The target is a CopG-family ribbon-helix-helix protein from Cardiobacterium.

Target sequence: MQQHEFTRMQVRLPEELYAQLKEICEKKRLSLNQYFLEALEQAVRFEKRRNRRLIYNDWNTKHSSAQDFTDDYILRAADGITEFLADHPQYELVNIETRPSGLRLWYTYPIDEYGREVR

Starting minibinder: SEEARRAVLQARALLRIRSSKYTPEQLKELNDILDNLAKKYRENPTEETLEAAIEAGAAANVYSSDPERLLEIFKRLNELASQ

All structures and effects on binding described here are computed predictions, not measurements.

## Mutant 1: E47D

The replacement shortens E47 in binder helix 3, which has no lasting contact with the target. Predicted binding is essentially unchanged, so the starting design stays. D47 is also unengaged, although binder L80 now touches target K28.

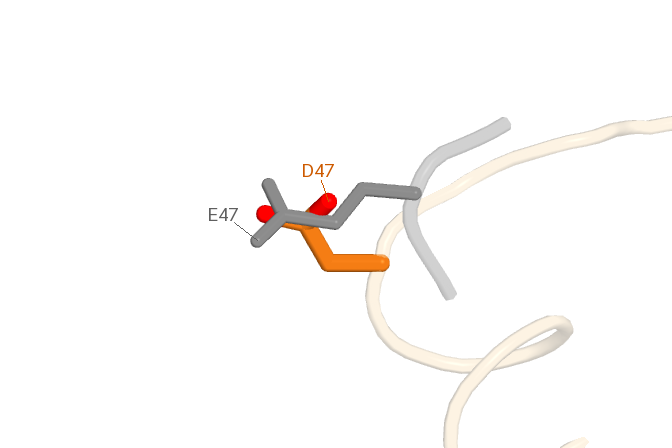
E47D, with the old side chain gray and the new one orange; target residues, blue in other close-ups, are too distant to appear. Each close-up shows one of several predicted models, with close polar atoms joined by dashes; a bond that most other predictions lack is treated as absent in the text.

## Mutant 2: Q10E, R18M, V62E, R69K

In binder helix 1, Q10 rests on target I96 and R18 grazes target L93. V62 (helix 3) brushes target R45, and R69 (helix 4) pairs with target E41.

The calculation favors this mutant, which becomes the best design so far. E10 lies along target I96, E97 and T98 and hydrogen-bonds to the T98 backbone. E62 and K69 form salt bridges with target R45 and E38, respectively, while M18 is free. The new polar contacts may explain the gain, but no replacement is isolated.

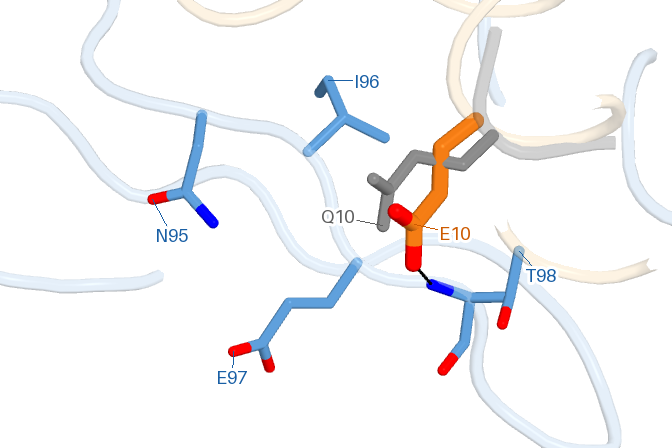
Q10E beside target N95, I96, E97 and T98.

## Mutant 3: L14V

L14, in helix 1, sits against target L93 and I96. Valine brings a predicted gain and is carried forward. V14 keeps the I96 contact, and binder N61 recovers a hydrogen bond to target N95 lost in mutant 2. The smaller side chain may let the binder settle better against the target's strand.

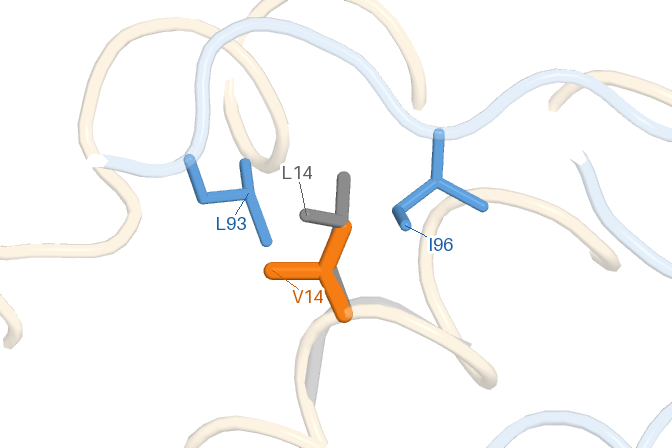
L14V with target L93 and I96.

## Mutant 4: D32S

D32, in helix 2, does not engage the target. The calculation is indifferent to serine, which is not kept. S32 finds no partner either, as expected outside the interface.

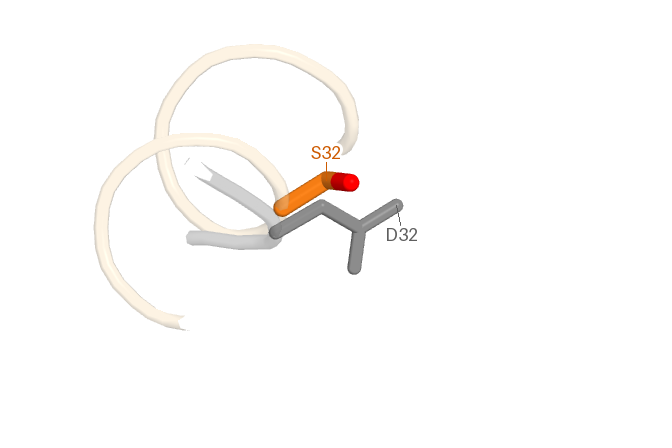
D32S, with no target residue near enough to draw.

## Mutant 5: R16L, E51K, I73V, R76I

Binder R16, E51 and R76 form salt bridges with target D79, K28 and E38, respectively, and I73 skims that same E38. The prediction hardly moves, and the best design so far stands.

L16 lies against target L75 and A78, while the other new residues are unengaged. All three bridges disappear, suggesting that they contribute little or that the leucine's packing compensates.

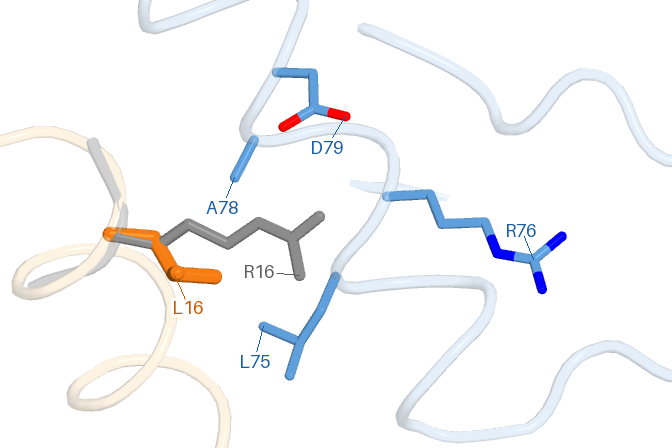
R16L among target L75, R76, A78 and D79.

## Mutant 6: L9S

L9, in helix 1, nestles between target D71, L75 and T98. Serine causes a large predicted loss and is dropped. S9 only grazes the site, and binder R5, R12 and A13 lose their respective contacts with target D71, L75 and L103. Nonpolar bulk at position 9 probably seats this stretch of helix.

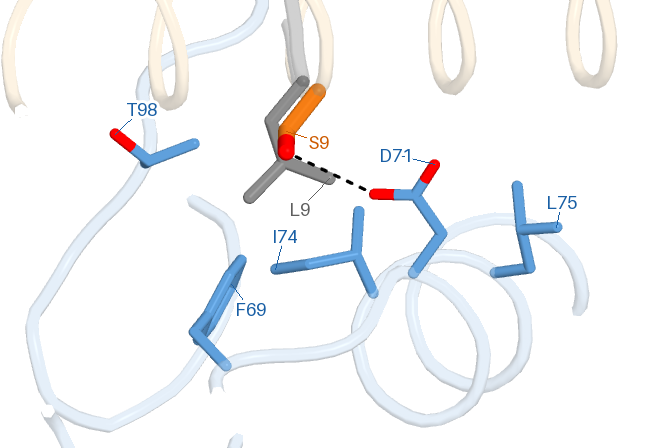
L9S with target F69, D71, I74, L75 and T98.

## Mutant 7: R12Y, Y63S, S64N, E72P

Binder R12 leans on target L75, and loop residue Y63 hydrogen-bonds to target E41. S64 and E72 lightly touch target L93 and Q34, respectively.

The set is strongly disfavored and discarded. The binder shifts, and none of the new residues makes a firm contact. Lost contacts or proline's disturbance of helix 4 could be responsible.

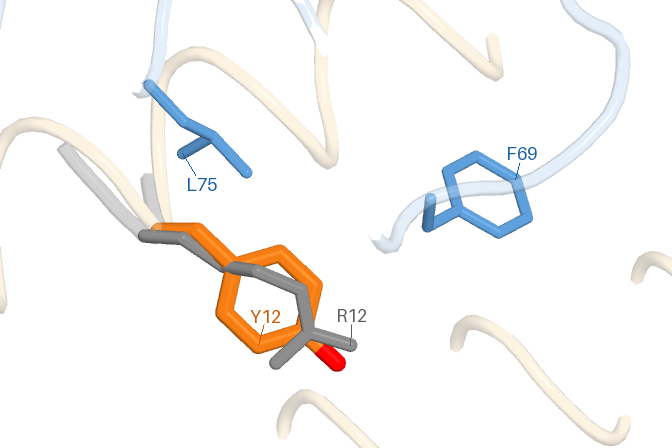
R12Y near target F69 and L75, with the old binder overlaid on the new pose.

## Mutant 8: L9V, E10D, K69R

L9 contacts target D71, L75 and T98, E10 follows target I96 to T98, and K69 pairs with target E38. There is no clear predicted gain or loss, so nothing is kept.

V9 retains leucine's partners, D10 hydrogen-bonds to target T98, and R69 returns to target E41. These conservative replacements appear to preserve the chemistry that matters.

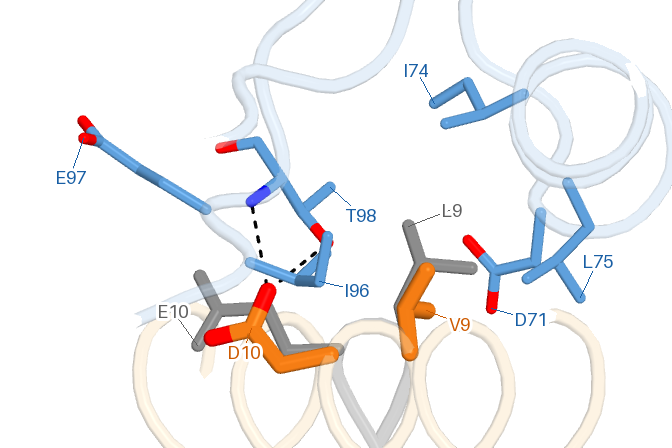
L9V and E10D with target D71, L75, I96 and T98.

## Mutant 9: R16L, G57K, R76D

R16 contacts target A78 and D79, and R76 contacts target L30 and E38. G57, in helix 3, has no partner. The result is a predicted gain, and all three replacements join the best design so far.

K57 hydrogen-bonds to target N95 and the backbone of target I96. L16 stays on target A78, and D76 is free. Binder M18 and N61 gain contacts with target L93 and V94, respectively. Lysine's reach to the strand is a plausible cause, though this mutant does not isolate it.

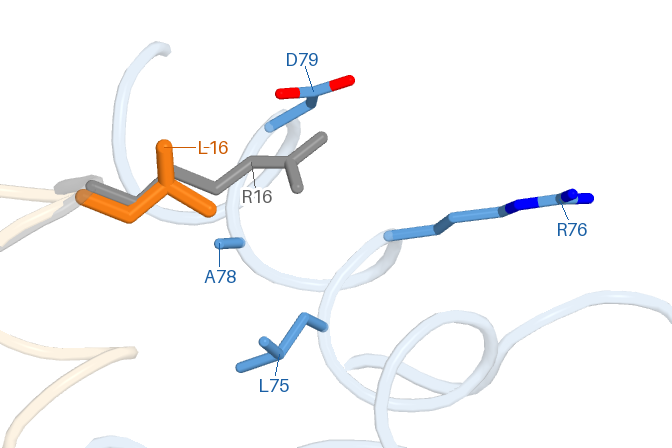
R16L beside target L75, R76, A78 and D79.

## Mutant 10: L9F, E10P, L16D, N61D

L9 and L16 meet the target helix around L75 and A78, while E10 and N61 line the target strand from V94 to T98. The calculation heavily disfavors the combination, which is dropped.

The binder cannot be placed reliably, so contacts offer no explanation. Proline may distort helix 1, and aspartate seems ill suited to target A78.

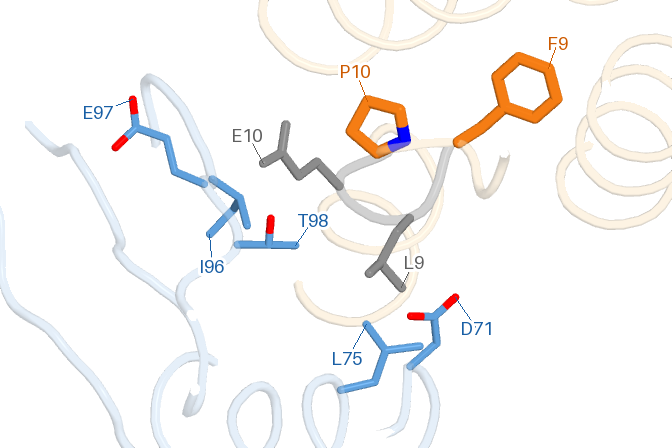
E10P and L9F overlaid on the earlier pose, near target D71, L75, I96 and T98.

## Mutant 11: K57L

K57 hydrogen-bonds to target N95 and the target's I96 backbone. A large predicted loss follows, so lysine stays. L57 makes no lasting contact, and binder N61 leaves target V94. Leucine's side chain cannot donate hydrogen bonds, which supports a role for lysine's amino group.

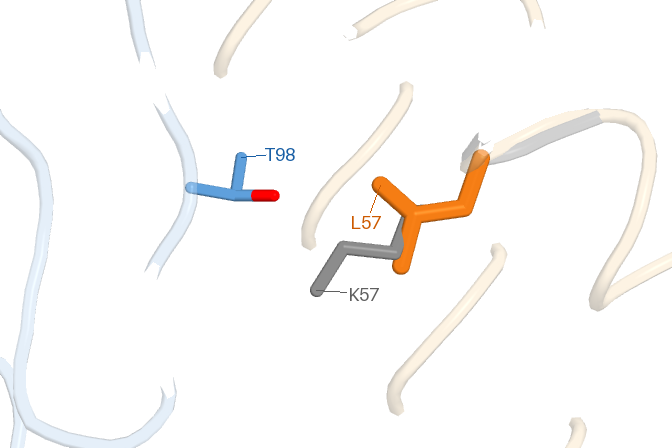
K57L near target T98, with the old binder overlaid on the new pose.

## Mutant 12: E10F, L16M, I17V, N61S

E10 and N61 hydrogen-bond to target T98 and N95, respectively. L16 touches target A78, and I17 fits against target A78, I81 and I96. This mutant is sharply disfavored and set aside.

The binder docks differently, with F10 on the target's helix and M16 on its strand. Removing the polar side chains may release the bonds that orient it.

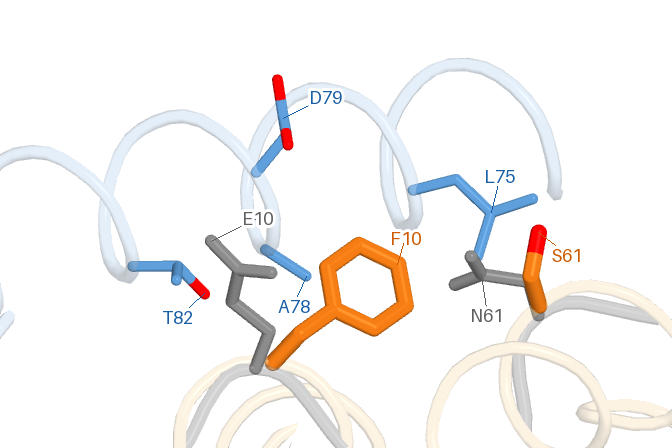
E10F and N61S with target L75, A78, D79 and T82, the old binder overlaid on the new pose.

## Mutant 13: R5L, K57E, N61F, S64I

R5 forms a salt bridge with target D71, K57 and N61 bond to target N95, and S64 grazes target L93. The predicted loss is large, and nothing carries forward. No dependable arrangement emerges, perhaps because the bridge and both hydrogen-bond donors go at once.

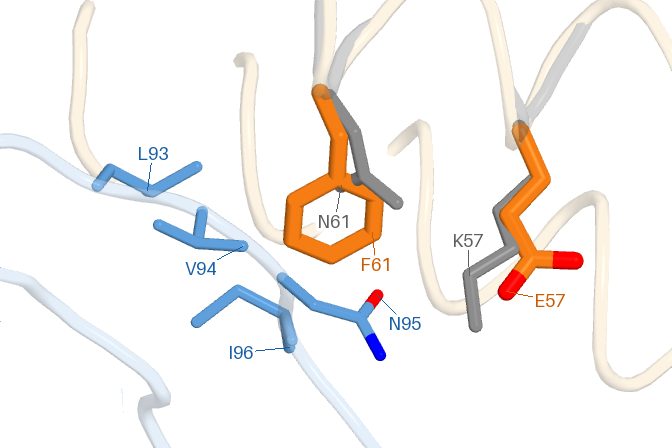
N61F and K57E overlaid on the earlier pose, beside target L93 to I96.

## Mutant 14: R5K, L9W, R12M, I17V

Binder R5, L9 and R12 cover target D71 and L75, while I17 meets target A78, I81 and I96. Strongly disfavored by the calculation, this set is also dropped.

V17 keeps its partners, but K5, W9 and M12 disengage. The trouble therefore probably lies early in helix 1, where tryptophan may be too bulky.

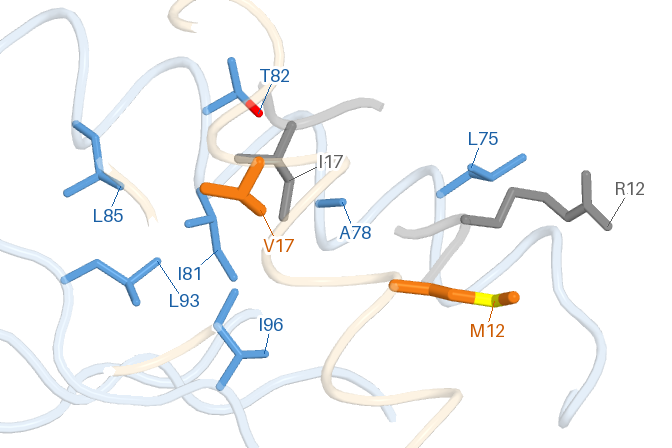
I17V and R12M with target L75, A78, I81 and I96.

## Mutant 15: R6P, L9Y, R12K, N61Q

R6 brushes target T98, L9 and R12 share target L75, and N61 contacts target V94 and N95. A steep predicted loss leaves the best design so far unchanged. The mutant's placement is uncertain; a helical proline and an oversized residue 9 are possible causes.

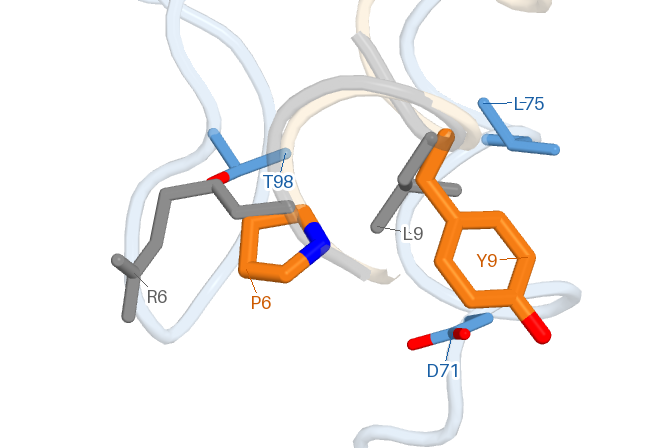
L9Y and R6P overlaid on the earlier pose, with target D71, L75 and T98.

## Mutant 16: R5M, E10D, V14K, L16D

R5 pairs with target D71, and E10 bonds to target T98. V14 touches target L93 and I96, and L16 touches target A78. The calculation disfavors this mutant by a wide margin, and it is not kept.

No trustworthy binding mode is found. Since D10 is tolerated in mutant 8, likelier causes are the new charges facing nonpolar surface or the removal of R5.

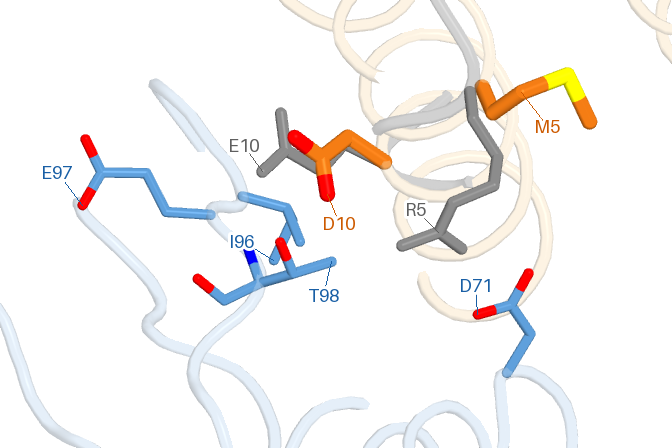
E10D and R5M overlaid on the earlier pose, near target D71, I96, E97 and T98.

## The final design

Mutant 9 is the overall best, with a large predicted gain over the start. It carries Q10E, L14V, R16L, R18M, G57K, V62E, R69K and R76D, and its interface is modelled with confidence.

Final sequence: SEEARRAVLEARAVLLIMSSKYTPEQLKELNDILDNLAKKYRENPTEETLEAAIEAKAAANEYSSDPEKLLEIFKDLNELASQ

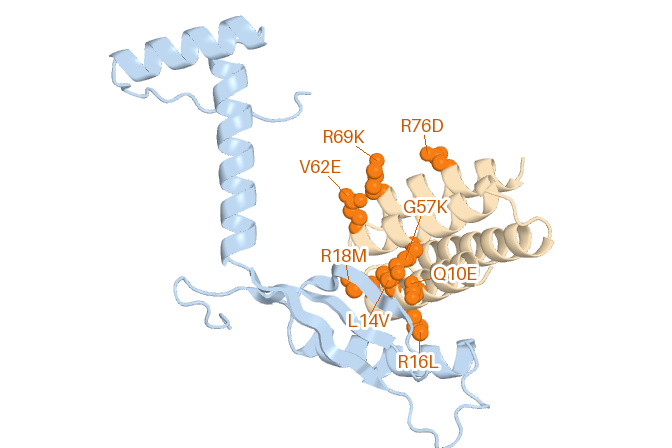
The final complex, with the target pale blue, the binder pale orange and side chains that differ from the start as orange spheres.

## What this target wants

The predictions favor an aliphatic face on binder helix 1, laid between the target's helix (L75, A78, I81) and strands (L93, I96, L103). Position 9 suits leucine, or apparently valine, and position 14 prefers valine to leucine. Binder A13, L16, I17 and M18 complete this face, with R12 on target L75 and R5 paired with target D71.

They also favor hydrogen bonds along the target strand from N95 to T98, supplied by an acidic residue at binder position 10, lysine at 57 and asparagine at 61. Of these, only K57 is tested alone. Outlying salt bridges from binder helices 3 and 4 appear more dispensable.

The clearest things to avoid are serine at 9 and leucine at 57. Aromatics at 9, helical prolines, lysine at 14, aspartate at 16 and replacements of N61 occur only in strongly disfavored combinations, so their individual costs remain uncertain.